# Designing a minibinder for a LytR/AlgR family response regulator

The target was a LytR/AlgR family response regulator transcription factor from an unclassified Flavihumibacter.

Target sequence: MQLHELYIRNNNRRYRVALEDILLVESSNNYCRIHTTAKKSHLVRRPLEDLADKLPAEAFIRIHKSYIIGRSHIQFFEGYNVQVNDKRLPIGRAYYNELMKSMVVF

Starting minibinder: VEDAASDEAVERVIRAIRRFIRALRREPSPDGAFWARRKENLLRSGERAYERASSEEERERLMSVMFELARAP

This is the structural model for those sequences.
Amino acid sequence: MQLHELYIRNNNRRYRVALEDILLVESSNNYCRIHTTAKKSHLVRRPLEDLADKLPAEAFIRIHKSYIIGRSHIQFFEGYNVQVNDKRLPIGRAYYNELMKSMVVF
Amino acid sequence: VEDAASDEAVERVIRAIRRFIRALRREPSPDGAFWARRKENLLRSGERAYERASSEEERERLMSVMFELARAP
């Protein structure tokens, strides 16, 4: 069975976030900001690795020590950057070669 | 009304974070336990304000300044 959503706790509520709506996860220190297609973000106090462990690799890819992106929202790659919606994100040196090898390019 | 009180609390935290970021940028060597502890305390204050914020706009503004702070050296 495939994972379809995350639940994010805020106060006494668990907010549903559909995986298909996640553009990217941005992290710093022990905080992650989950950006969604509805121009809303969710704050999670967790290291990026915790989210990486839960997010399916078929739908998400880590491009940087600080960024995981939703594959279905990638618009284009340019140099050492990727465009996701209105955001231009850097590709980390440790991630670049494997990412380039994984693309089917015509 | 509670929305007005929540908005004031959110604005106080945003201002405190912005002041601290400016102070960090002016310090020649902002290292040491004092600066690290204050950064962490402000991030925790931001998290608490985020949980109590009355609107999505306030939450987005808080997250933006919190991530700016978290990335500061």

All structures and binding effects here are computed predictions, not measurements.

1. E60Y, in helix 3 of the binder, was predicted to diminish binding greatly. In the starting design, Glu60 formed a salt bridge with the target's Arg33, lay against its Lys40 and Ser41, and hydrogen-bonded to both the side chain and backbone of Ser41. The variant could not be placed reliably on the target. Tyrosine is bulky and uncharged, so it probably could not sustain this polar network.

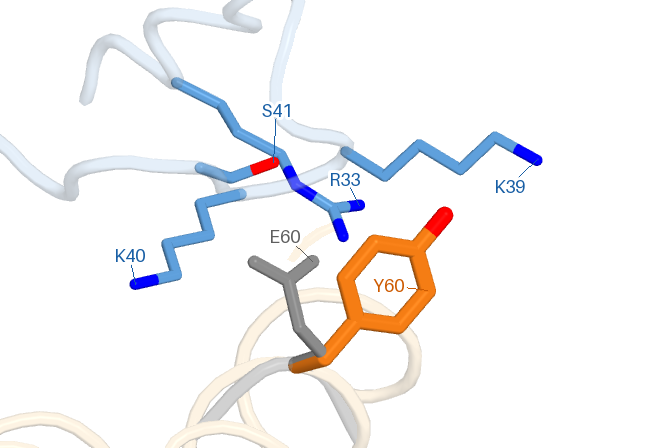
E60Y laid onto the starting design's pose, with the old side chain in gray, the new one in orange, and target Arg33, Lys39, Lys40 and Ser41 in blue. Dashes in these pictures mark polar contacts in a single prediction; the description keeps to bonds found in a majority of the models.

2. With L43I, in helix 2, the modelled interface deteriorated sharply relative to the starting design. The binder's Leu43 had rested against the target's Tyr31, and the variant had no dependable binding arrangement. Isoleucine is just as hydrophobic as leucine but branches closer to the backbone, which suggests that shape mattered here.

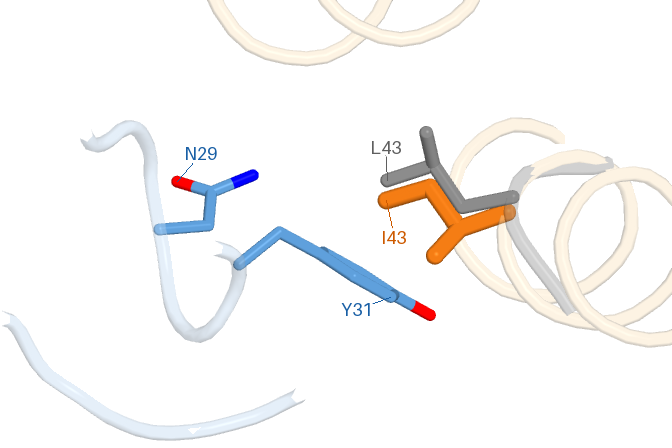
L43I overlaid on the starting design's pose, beside target Asn29 and Tyr31.

3. E47K/Y50M/R71A was computed to be unfavorable. On helix 2, Glu47 had paired with target Arg45 and hydrogen-bonded to target Tyr31, while Tyr50 had lain against target Leu43 and hydrogen-bonded to its backbone. On helix 3, Arg71 had formed a salt bridge with target Glu26. The variant's placement was uncertain. Losing complementary charges was a plausible cause, but no single change could be blamed.

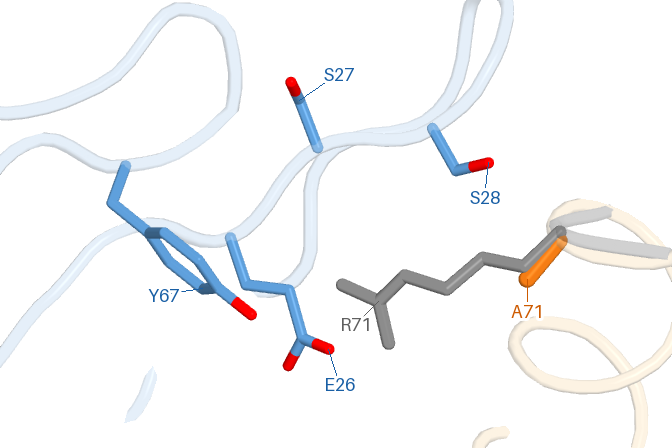
R71A superimposed on the starting design's pose, with target Glu26, Ser27, Ser28 and Tyr67.

4. The predicted effect of E47W/Y50T/A70R was strongly negative. Tryptophan removed the charge that had faced target Arg45, and threonine removed the ring that had met target Leu43. Arginine put a long, charged side chain in place of the binder's Ala70, whose backbone had hydrogen-bonded to target Ser28. No trustworthy pose emerged, and any of these changes could have contributed.

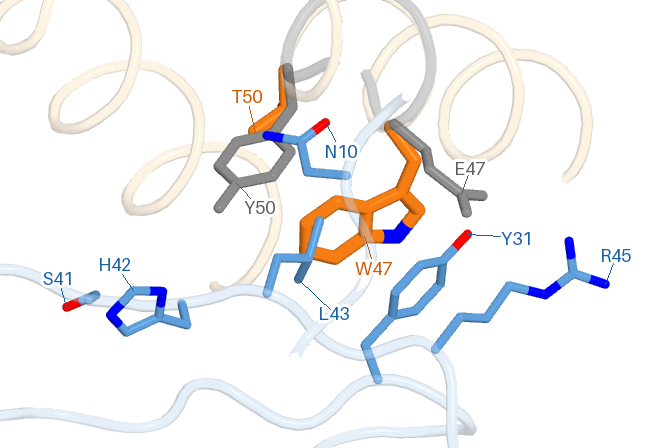
E47W and Y50T laid onto the starting design's pose, near target Asn10, Tyr31, Leu43 and Arg45.

5. Computed binding went down with E60L. Leucine is roughly the size of glutamate, but its side chain can neither pair with target Arg33 nor accept hydrogen bonds from target Ser41. The variant's contacts could not be read with confidence, though the result suggested that filling the space was not enough.

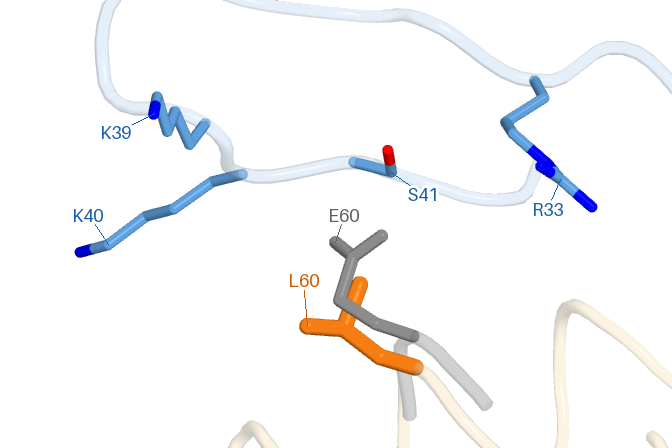
E60L with target Arg33, Lys39, Lys40 and Ser41.

6. E60T was predicted to diminish binding. Where glutamate had engaged the target's Arg33, Lys40 and Ser41, threonine only grazed Arg33. Its hydroxyl can form hydrogen bonds, but a short, neutral side chain apparently lacked the reach and charge that this site called for.

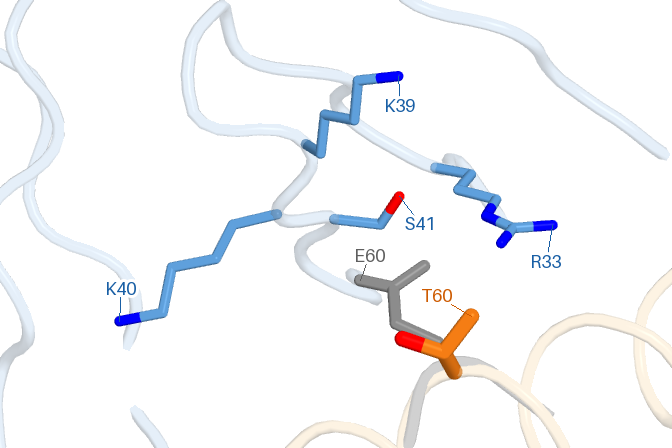
E60T beside the target's Arg33, Lys39, Lys40 and Ser41.

7. E60A had a negative predicted effect, leaving the starting design as the current lead. Alanine's methyl group offered no substitute for the salt bridge to target Arg33 or the hydrogen bonds to target Ser41, and the variant found no convincing pose. Since alanine is unlikely to crowd its neighbors, the result pointed to the value of glutamate's own interactions.

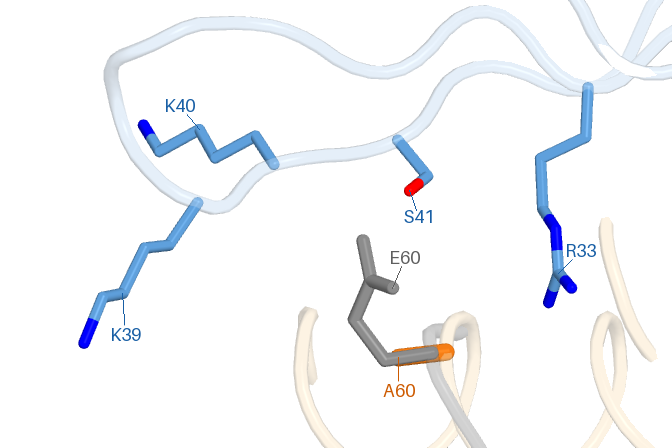
E60A shown with Arg33, Lys39, Lys40 and Ser41 of the target.

8. With E56T, in helix 3, the modelled interface improved. Glu56 had lain against target Lys40, which threonine only brushed. Elsewhere, the binder's Glu60 gained a backbone hydrogen bond to target Arg33, and its Met66 lost contact with target Tyr31. Removing an acid beside a lysine is not an obvious gain, so a small adjustment in how the helix sat may have been responsible. This variant became the current lead, and E56T was carried forward.

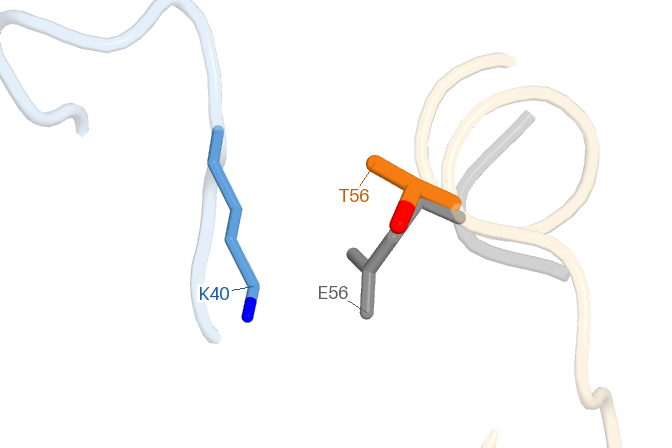
E56T next to target Lys40.

9. R44Y/E51S/R71S sent computed binding far down from the current lead. Tyr44 removed a positive charge near target Arg45 but made no lasting contact. Ser51 formed a backbone hydrogen bond to target Asn11, which Glu51 had only skimmed. Ser71 traded the salt bridge with target Glu26 for hydrogen bonds to target Ser28. Binder Leu43 also lost its contact with target Asn29, as did binder Glu60 with target Lys40. The new hydrogen bonds apparently could not offset these losses.

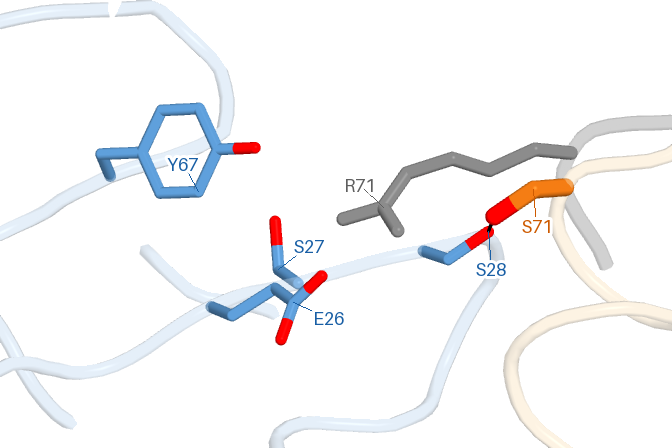
R71S with target Glu26, Ser27, Ser28 and Tyr67.

10. E27A left computed binding essentially unchanged. This position lay in a binder loop, and neither glutamate nor alanine made a persistent contact with the target, which probably explained the neutral result. The change was not kept.

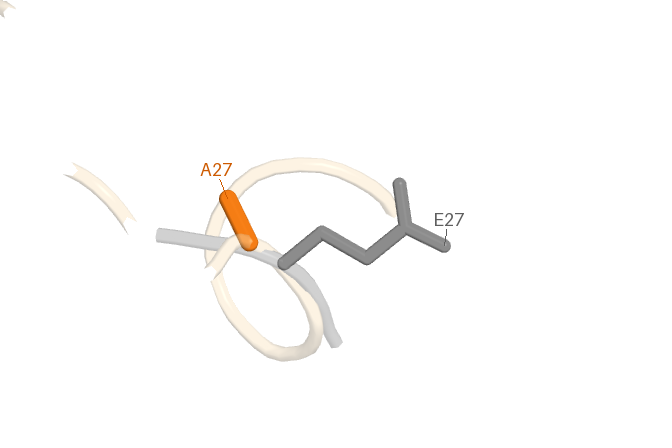
E27A, with no target residue close enough to be drawn.

11. E47K on its own was computed to be highly unfavorable. Lysine still lay against target Tyr31 and also reached target Leu43, but the hydrogen bond to Tyr31 and the salt bridge with target Arg45 were gone. Reversing the charge near an arginine likely cost more than the packing of lysine's long side chain could return.

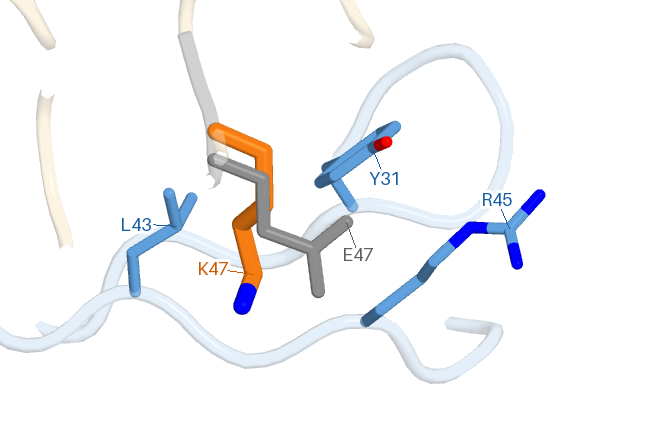
E47K among target Tyr31, Leu43 and Arg45.

12. E60D made the modelled interface deteriorate severely. Aspartate kept the negative charge, yet it made only glancing contact with target Arg33, Lys39 and Ser41, without glutamate's salt bridge or hydrogen bonds. Elsewhere, binder Met66 regained target Tyr31, binder Arg71 added a backbone hydrogen bond to target Ser28, and binder Leu43 lost target Asn29. Aspartate is one methylene group shorter than glutamate, so position 60 appeared to need length as well as charge.

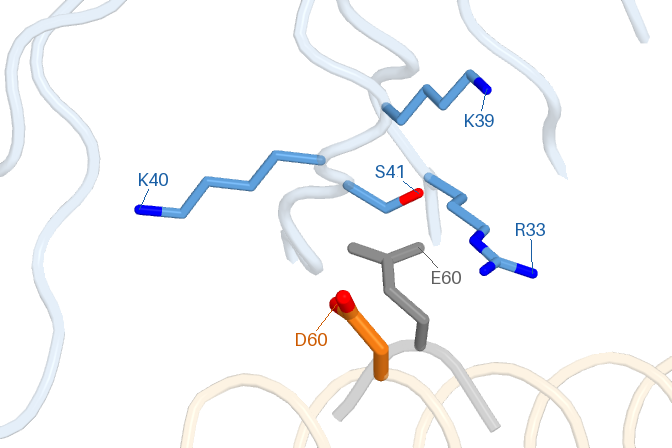
E60D alongside target Arg33, Lys39, Lys40 and Ser41.

13. For E47D/Y50H/E51K, all in helix 2, the predicted effect was strongly negative. The changes shortened the acid that had reached target Arg45, shrank the ring against target Leu43, and reversed a charge near target Asn10 and Asn11. Lost reach may have been part of the problem, but the pose was too uncertain to show it, and the individual effects could not be separated.

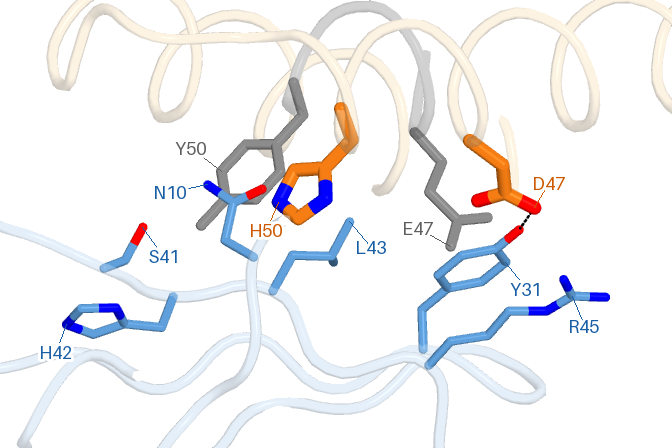
E47D and Y50H with target Asn10, Tyr31, Ser41, His42, Leu43 and Arg45.

14. M63I, in helix 3, was predicted to diminish binding. Isoleucine touched the same target residues as methionine: Arg33, Ser41 and Leu43. The differences appeared on binder helix 2, where Tyr50 lost its packing and hydrogen bond with target Leu43, the binder's own Leu43 lost target Asn29, and Glu40 gained a salt bridge with target Arg45. In this background, the stiffer, branched side chain may have altered how the neighboring helix met the target.

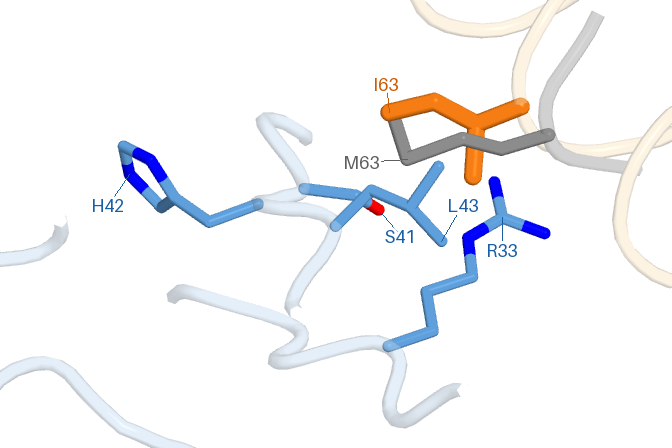
M63I against target Arg33, Ser41, His42 and Leu43.

15. Computed binding went down steeply with M66Y. In the current lead, Met66 on helix 3 rested against target Leu43, whereas the variant had no well-defined position on the target. A rigid ring with a polar tip may have fitted poorly in a hydrophobic space to which flexible methionine could adapt.

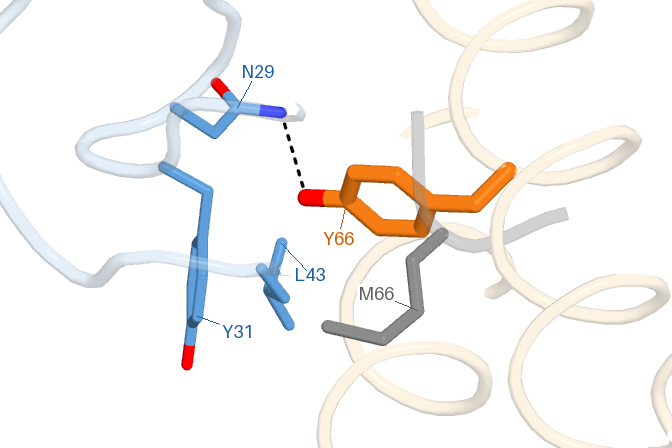
M66Y near target Asn29, Tyr31 and Leu43.

16. R44F, in helix 2, was computed to be unfavorable. Arg44 had sat close to target Arg45, and phenylalanine removed that potential repulsion. Like tyrosine before it, however, it found no stable partner on the target, and binder Leu43 again lost contact with target Asn29. The contacts did not fully explain why arginine fared better.

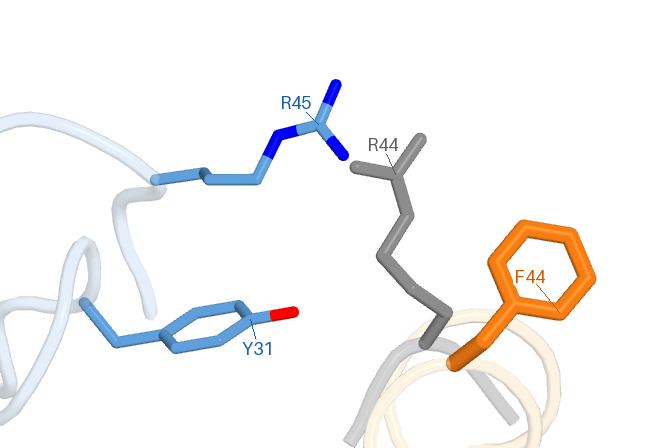
R44F with target Tyr31 and Arg45.

17. S64D, in helix 3, was predicted to boost binding. Serine's hydrogen bond to target Arg33 became a salt bridge, with no contacts gained or lost elsewhere. Position 64 lay one helical turn from the binder's Glu60, so the new acid probably helped by adding negative charge around the same arginine. The variant, carrying E56T/S64D, became the current lead.

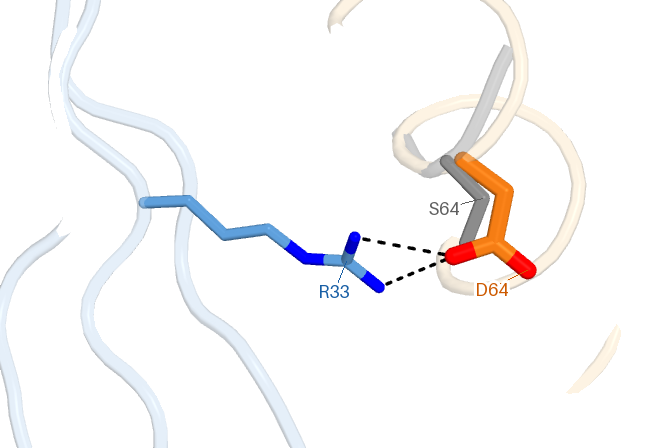
S64D beside target Arg33.

18. With E51G/M63I/A70I, computed binding went up, and all three changes were kept. Gly51 only brushed target Asn10, Asn11 and Tyr15, but the backbones of binder Glu47 and Arg48 gained hydrogen bonds to Asn10 and Asn11, respectively. Ile63 stayed against target Arg33 and Leu43 while losing Ser41. Ile70 kept alanine's packing against target Ser28, added Tyr31, and made its backbone hydrogen bond to Asn29 instead of Ser28. Meanwhile, binder Glu47 lost target Tyr31, binder Leu43 lost target Asn29, and binder Arg59 came near the like-charged target Lys40. Glycine may have let helix 2 approach more closely while Ile70 added hydrophobic contact, but neither change was tested alone. M63I had been unfavorable by itself, so it may simply have been tolerated here.

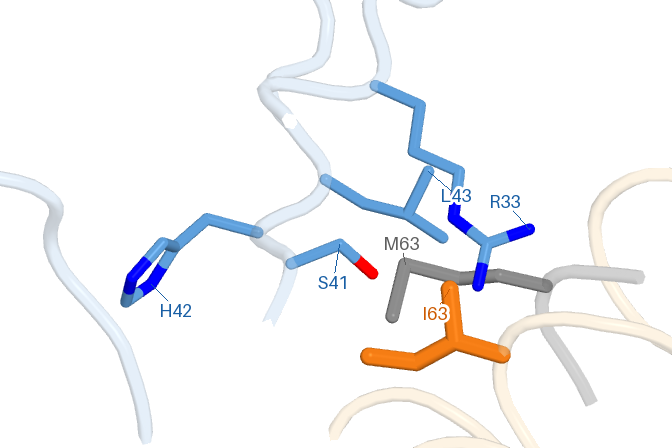
M63I with the target's Arg33, Ser41, His42 and Leu43.

The best design overall was variant 18, which carried E51G/E56T/M63I/S64D/A70I. Its predicted binding was far better than that of the starting design, and its interface was modelled with confidence.

Final minibinder: VEDAASDEAVERVIRAIRRFIRALRREPSPDGAFWARRKENLLRSGERAYGRASSTEERERLIDVMFELIRAP

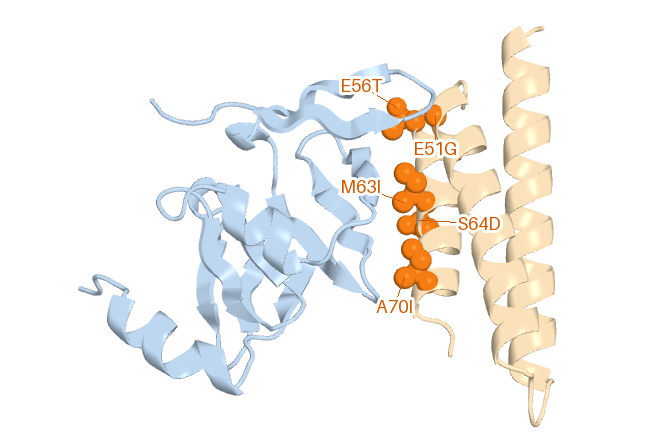
The whole final complex, with the target in pale blue, the binder in pale orange, and side chains that differ from the start as orange spheres.

For this target, the predictions favored acidic side chains around its Arg33. The clearest requirement was glutamate at binder position 60, long enough to engage both Arg33 and Ser41 of the target. Tyrosine, leucine, threonine, alanine and even aspartate all lowered computed binding there, while aspartate at position 64 raised it. The predictions also favored keeping binder Glu47 opposite target Arg45. Binder Arg71 supplied a matching charge for target Glu26, although it was only ever replaced alongside other changes.

Around the target's Tyr31 and Leu43, the models favored well-fitted hydrophobic and aromatic side chains: the binder's Leu43 and Ile70 against the former, and its Tyr50, Ile63, Met66 and Phe67 against the latter. Phe67 also covered target Glu26, Ser27, Ser28 and Arg33, but was never varied. Toward the edge of the interface, threonine was preferred to glutamate at binder position 56, while Gly51, Ile63 and Ile70 had support only as a set.

The predictions argued against shortening or neutralizing the binder's Glu60, reversing the charge at position 47, placing isoleucine at 43 or tyrosine at 66, and trading Arg44 for an aromatic ring, despite its like-charged neighbor on the target.